# Editing a minibinder against a DUF3501 protein

The target is a DUF3501 domain-containing protein from Actinomycetota.

Target sequence: MALQKNQQSKKEKKVNTNTPSSSRKLTLDDIADLRAYERERPDFRAHVIEVKRRRRLAIGEMLTIMFENRDTMRLQIQEMIRAEKLVTDEGVMEELKVYNPMIPMPGQLCATLFLELTSEDQVREWLPKLAGLEDSICIQLSDGSKVRGSIDAQHAAGLTRPDVTAAVHYLTFEFTEKQIEQFAFGPVSVLCDQPNYLEVAPFSDETRDELLTDLRP

Starting binder: SEEEFRRGEKAVRRLVMAAASLHDTMTDEQVEALIENIVERARELGITDEEAVREEASRLLGAAQ

Here is the predicted structure of the unmutated complex.
Amino acid sequence: MALQKNQQSKKEKKVNTNTPSSSRKLTLDDIADLRAYERERPDFRAHVIEVKRRRRLAIGEMLTIMFENRDTMRLQIQEMIRAEKLVTDEGVMEELKVYNPMIPMPGQLCATLFLELTSEDQVREWLPKLAGLEDSICIQLSDGSKVRGSIDAQHAAGLTRPDVTAAVHYLTFEFTEKQIEQFAFGPVSVLCDQPNYLEVAPFSDETRDELLTDLRP
Amino acid sequence: SEEEFRRGEKAVRRLVMAAASLHDTMTDEQVEALIENIVERARELGITDEEAVREEASRLLGAAQ
């Protein structure tokens, strides 16, 4: 029964309590059916667009990174369900399984990285130069230390090949308590240190404050 | 093949929806550029039916508006 699996997940995340971190993940009950979603969609989309404004950064001209949370992942799931006209619990549970890992636990940031190549000429020029891009994103903290993003293996399956840079990467950044303090102190930047694409994007105070809500309980 | 397209169809949809999520408002020119990006990225994933990918991307991007 789905309830038993939900209790198992809460047990693993809850560590003695049903804490905010265990309540961040989405369940079947959090997902509106198609008709209900159509009614809430305009207001919900407007809300999430504002959330994303605080969470999206350009890294140079060709990379966009967006730091995901519960709201952005619910939007993603609901829009996938809408586009595919999913009406079964099994279909919705499949989307939850795919996207829940992108909802950050305390101590984590989770991000989607998108490569903005829009022509065959750009692909031919840049794709070979950007080998290893998925390992080249880090967050530089106020003390100069770096937290490097790692590929979410579940989302990377089928999207990354050893000899090709994929268009979309799903990254997780793991922070220690000291690193969270350095993030809070600021300044903080996200950067790409791939040798052929050295770019830095500083976090605004607004973005840093927003992402601290992910990192903290 | 048809089986290859079916397996790739979900990957294309996830790519399109990720791209749409990162670009909340777009001009027609930006939409066209994004569709071409998606077509190129789908080719890299081994999905070579460009017309099918373009049609699906256009449909999904229109629905996301």

Every structure and binding effect described here is predicted by computer, not measured.

The binder has three helices. The first sets K10, R13 and R14 against the target's acidic E84 and E95, and A19 and L22 against target F114. In the following loop, binder D24 pairs with target K52 and R56. The second helix lies along target F114, L117 and T118. Each mutant is built by editing the best design so far.

## 1. D24E, N37Y, E40G

Against the starting design, these edits are predicted to leave a poorer binder. The longer E24 keeps its salt bridge to target R56 but loses K52. Y37 trades hydrogen bonds with the target backbone at L115 and L117 for one at A167, and G40 gives up target V123. Any of these could contribute.

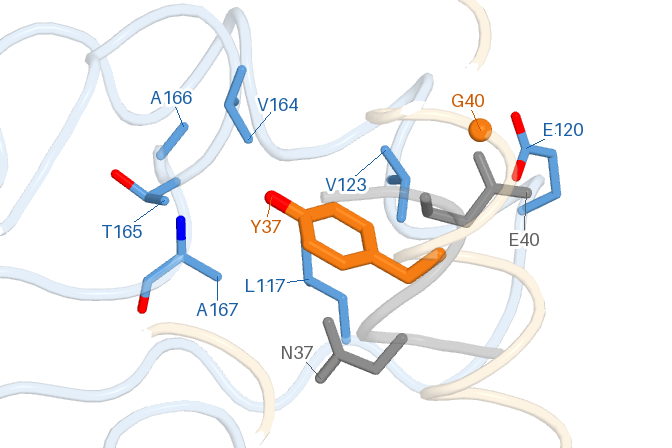
N37Y and E40G near target L117, V123 and A167, with old side chains gray, new ones orange and target residues blue. These views use one predicted model apiece and draw its polar contacts as dashes; some don't hold up in repeat predictions, and the text doesn't count them.

## 2. L15M

The binder is changed by L15M, and predicted binding is enhanced. Leucine packs against target V168, whereas methionine only grazes V168 and Y170. The pose shifts, so that binder K10 pairs with target E94, R13 meets A83 and R14 meets Y99. This reseating may explain the gain. L15M is carried forward.

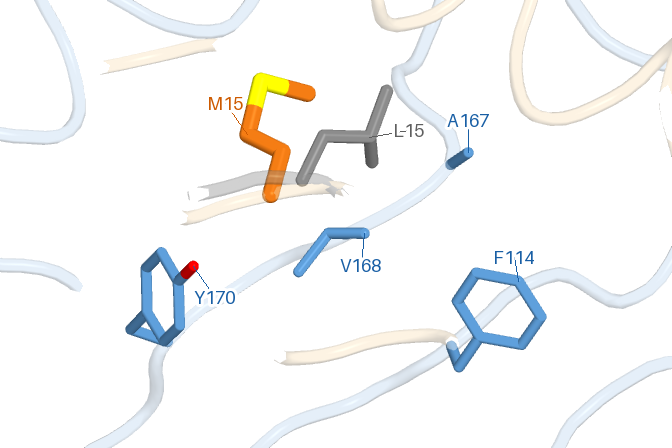
L15M beside target F114, V168 and Y170.

## 3. L60V

For L60V, predicted binding stays about level. Neither side chain in helix 3 holds a steady target contact, and neighboring L61 leaves target F114 at no evident cost. The edit is not kept.

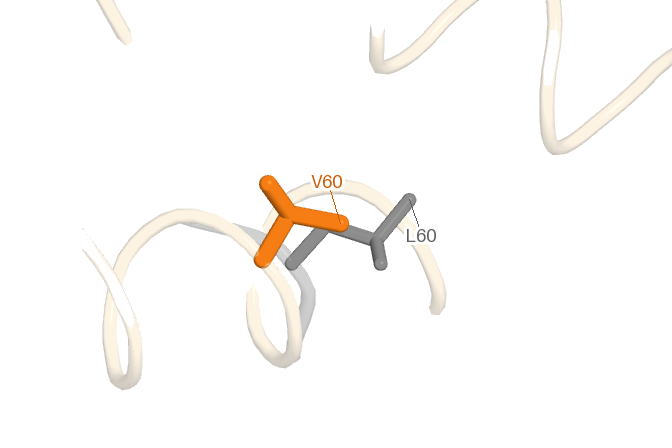
L60V, with no target residue close enough to draw.

## 4. S21Q, E55F, S58A

Under these edits, predicted affinity moves downward. Q21 adds packing against target L75 and E79, but F55 forfeits the salt bridge to target R161, A58 leaves target A166 and A167, and the pose shifts. The lost charge pair is a plausible cause, though it is not isolated.

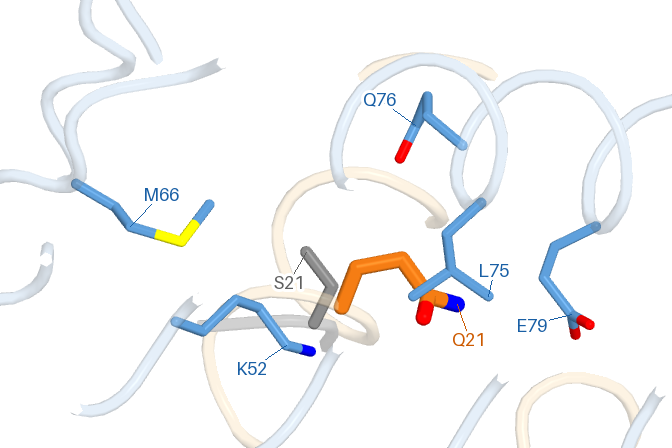
S21Q among target K52, L75 and E79.

## 5. E36R

With E36R, the modelled interaction is essentially undisturbed. This helix 2 position makes no steady target contact with either charge, and the edit is set aside.

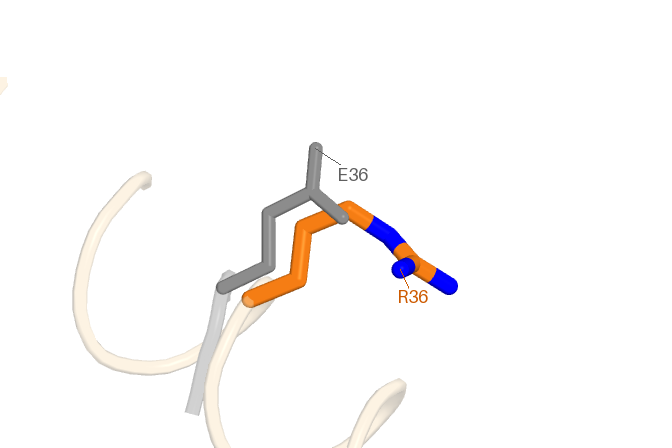
E36R, with no target residue within drawing range.

## 6. S21Q, H23V, E55F

Against the best design so far, this trio is predicted to make a much poorer binder. Q21 reaches target L75, and F55 again loses target R161. V23 touches target F114 but cannot supply the histidine's hydrogen bond to E116. The pose shifts, and losing polar anchors at separate sites may compound the damage.

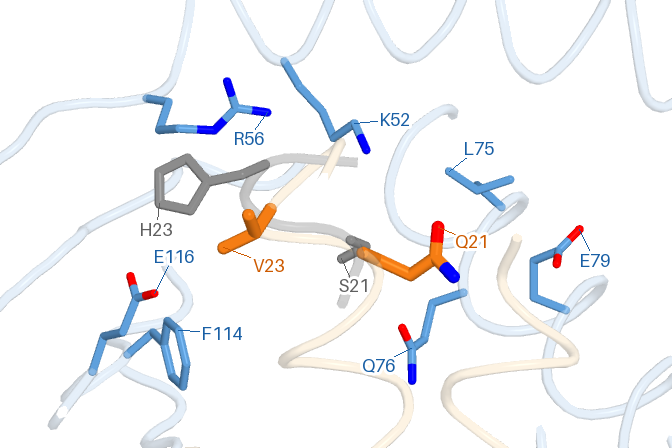
S21Q and H23V near target K52, L75, F114 and E116.

## 7. R59W, Q65Y

The binder takes R59W and Q65Y, and predicted binding is severely impaired. R59 only brushes target V123, and W59 finds no steady partner. Position 65 swaps a faint touch on target T118 for one on R45. These small changes explain little, but the pose shifts and helix 1 loses the contacts with target E94, A83 and Y99 that came with L15M.

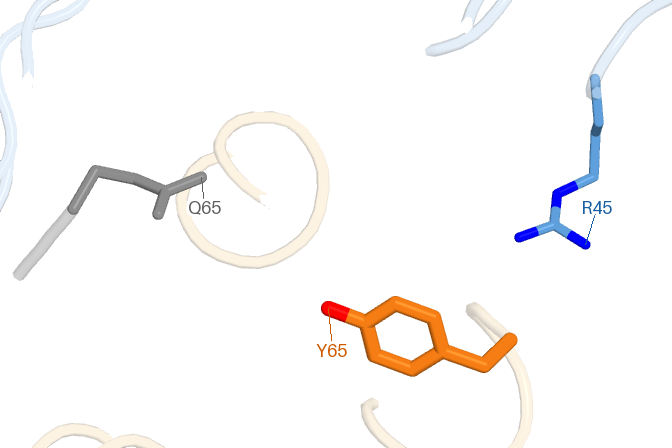
Q65Y near target R45, with the old binder laid onto the new pose.

## 8. S21Y

For S21Y, the predicted direction is flat. Tyrosine keeps the backbone hydrogen bond to target K52, packs against L75 and E79, and hydrogen-bonds to E79. The site evidently has room for a ring, but extra contacts need not improve a design. S21 stays.

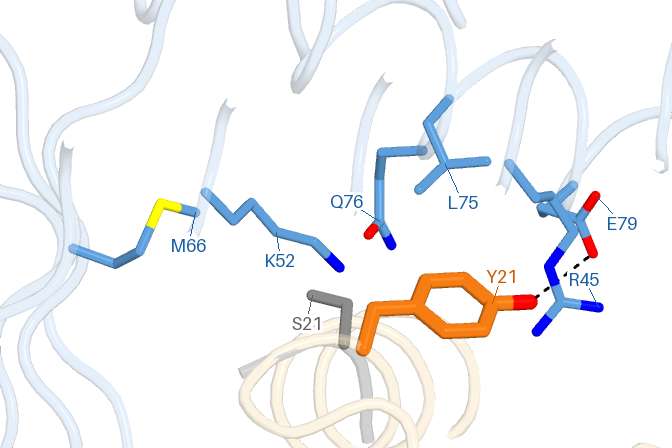
S21Y beside target K52, L75 and E79.

## 9. D24N, E51G

Under this pair, computed affinity falls steeply. N24 still rests on target I49 but lacks the charge to pair with K52. Position 51 has no steady target contact before or after, though glycine could loosen helix 3. The pose shifts, and either edit may be responsible.

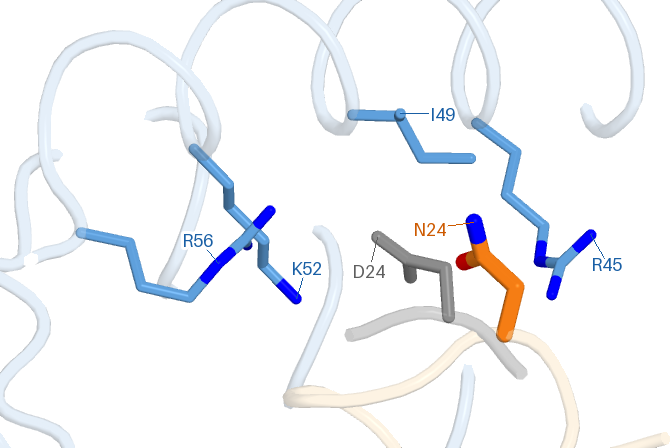
D24N facing target I49, K52 and R56.

## 10. L22Y, E51V

These edits are predicted to undermine the interaction. Y22 keeps leucine's packing on target M66 and F114, extends it to R56 and T64, and hydrogen-bonds to T64, while V51 merely grazes target R161. Binder D24 loses its salt bridge to target K52, perhaps because the larger ring displaces the loop.

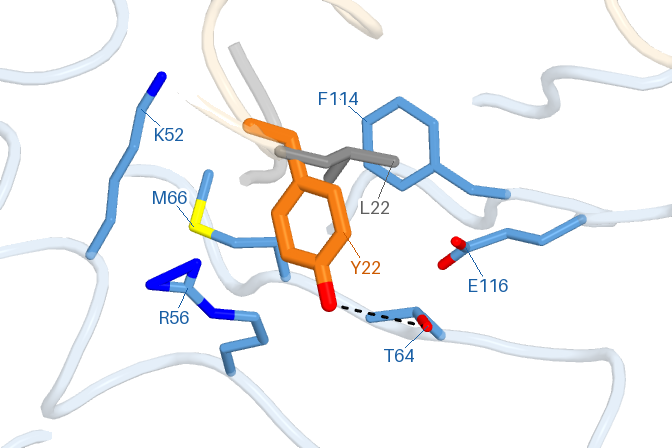
L22Y among target R56, T64, M66 and F114.

## 11. S58A

S58A is predicted to leave the binder about as good as the best design so far. Alanine still packs against target A166 but drops the hydrogen bond to the A167 backbone, which therefore seems dispensable. S58 stays.

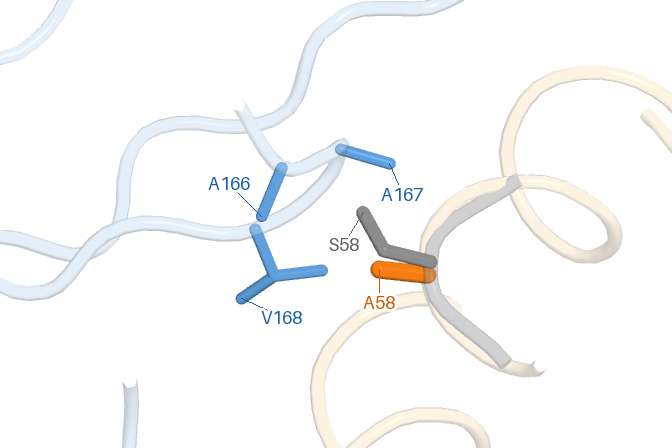
S58A next to target A166 and A167.

## 12. D24T, E55Y, R59Q

These edits bring an impairment of predicted binding. T24 loses target I49 and K52, and Y55 packs against target R161 and V164 without a salt bridge. Q59 gains target L127 and a hydrogen bond to the T165 backbone, apparently too little to replace the charge pairs.

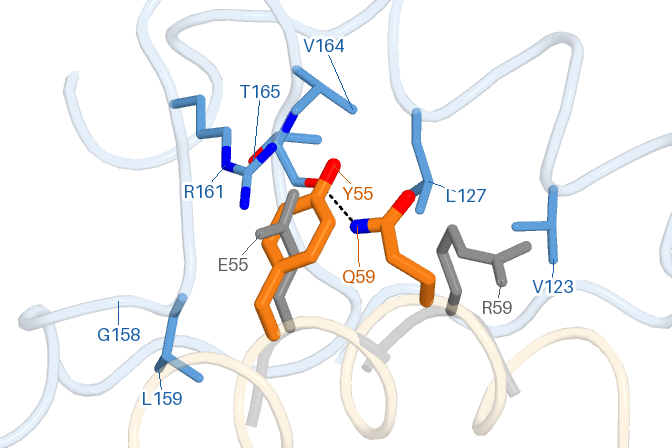
E55Y and R59Q near target L127, R161, V164 and T165.

## 13. I35Y, N37R, A52L

For this trio, predicted binding trends upward. None of these positions steadily contacts the target before or after, N37 having already lost its starting contacts. Elsewhere, binder R14 pairs with target E94, A18 meets F114 and L22 meets E116. The effect looks indirect, and no single edit can be credited. All three are carried forward.

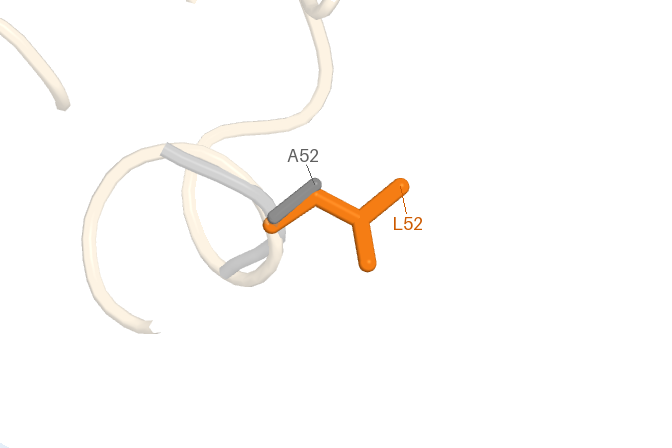
A52L, with no target residue near enough to show.

## 14. E36R, L60V

Under these edits together, predicted affinity rises. Neither position gains a steady target contact, but binder R41 now pairs with target E120, R59 packs against V123 and A63 against S119. Each edit alone was neutral in an earlier design, so the benefit may depend on their combination or the new background. Both are kept.

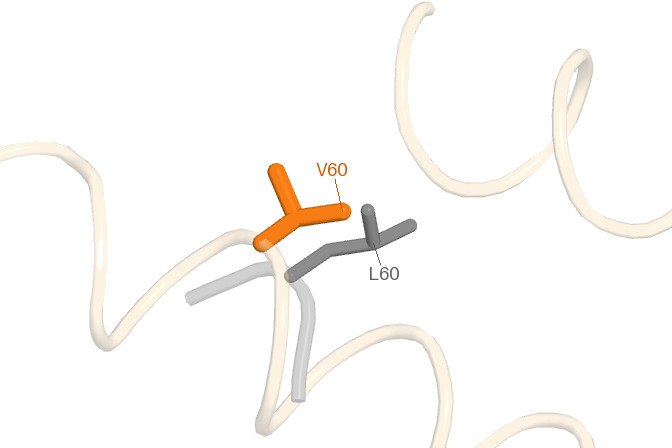
L60V, with no target residue in drawing range.

## 15. L22R, E55D

This pair is predicted to weaken the interaction. R22 forms a salt bridge with target E116 but abandons T64 and M66, a patch that probably suits leucine better. D55 keeps the negative charge yet loses target R161, presumably because it is too short.

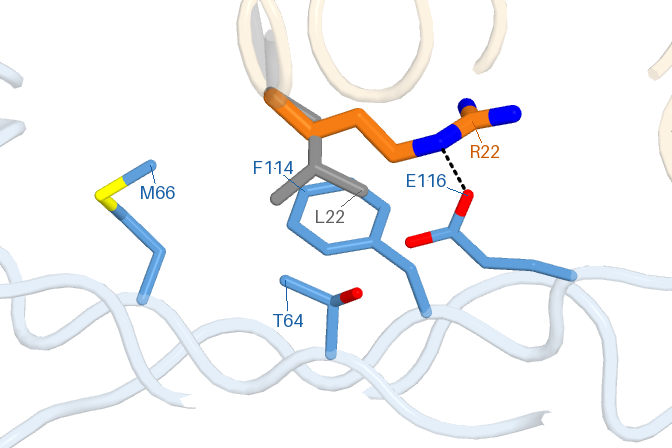
L22R among target T64, M66, F114 and E116.

## What the predictions favor

The best design overall is mutant 14, carrying L15M, I35Y, E36R, N37R, A52L and L60V. It is predicted to bind far better than the start, with a confidently modelled interface.

Final binder: SEEEFRRGEKAVRRMVMAAASLHDTMTDEQVEALYRRIVERARELGITDEELVREEASRVLGAAQ

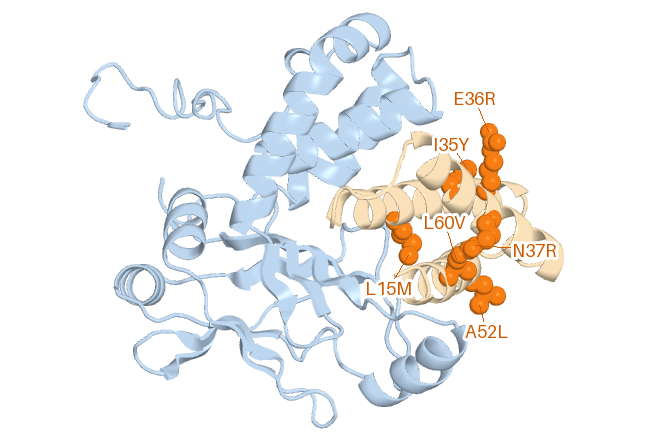
The final complex, with the target pale blue, the binder pale orange and side chains that differ from the start as orange spheres.

The predictions favor basic side chains at binder positions 10, 13 and 14, facing target E84, E94 and E95, with M17 against target M80. Binder L22 supplies an aliphatic group for target M66 and F114, and H23 a hydrogen bond to E116. Acids answer the target's basic patches: binder D24 meets K52 and R56, D28 meets R41, R45 and R82, and E55 meets R161. Binder R41 pairs with target E120.

Methionine is preferred to leucine at binder position 15, while 21 tolerates tyrosine and 58 alanine. The retained edits make little direct contact and seem to work by adjusting how the binder sits.

The changes to avoid are removing or resizing the acids at 24 and 55, placing a bulky or charged group at 22, and combining aromatics at 59 and 65. Every such mutant fares worse in prediction, although each carries several edits, so individual blame remains an inference.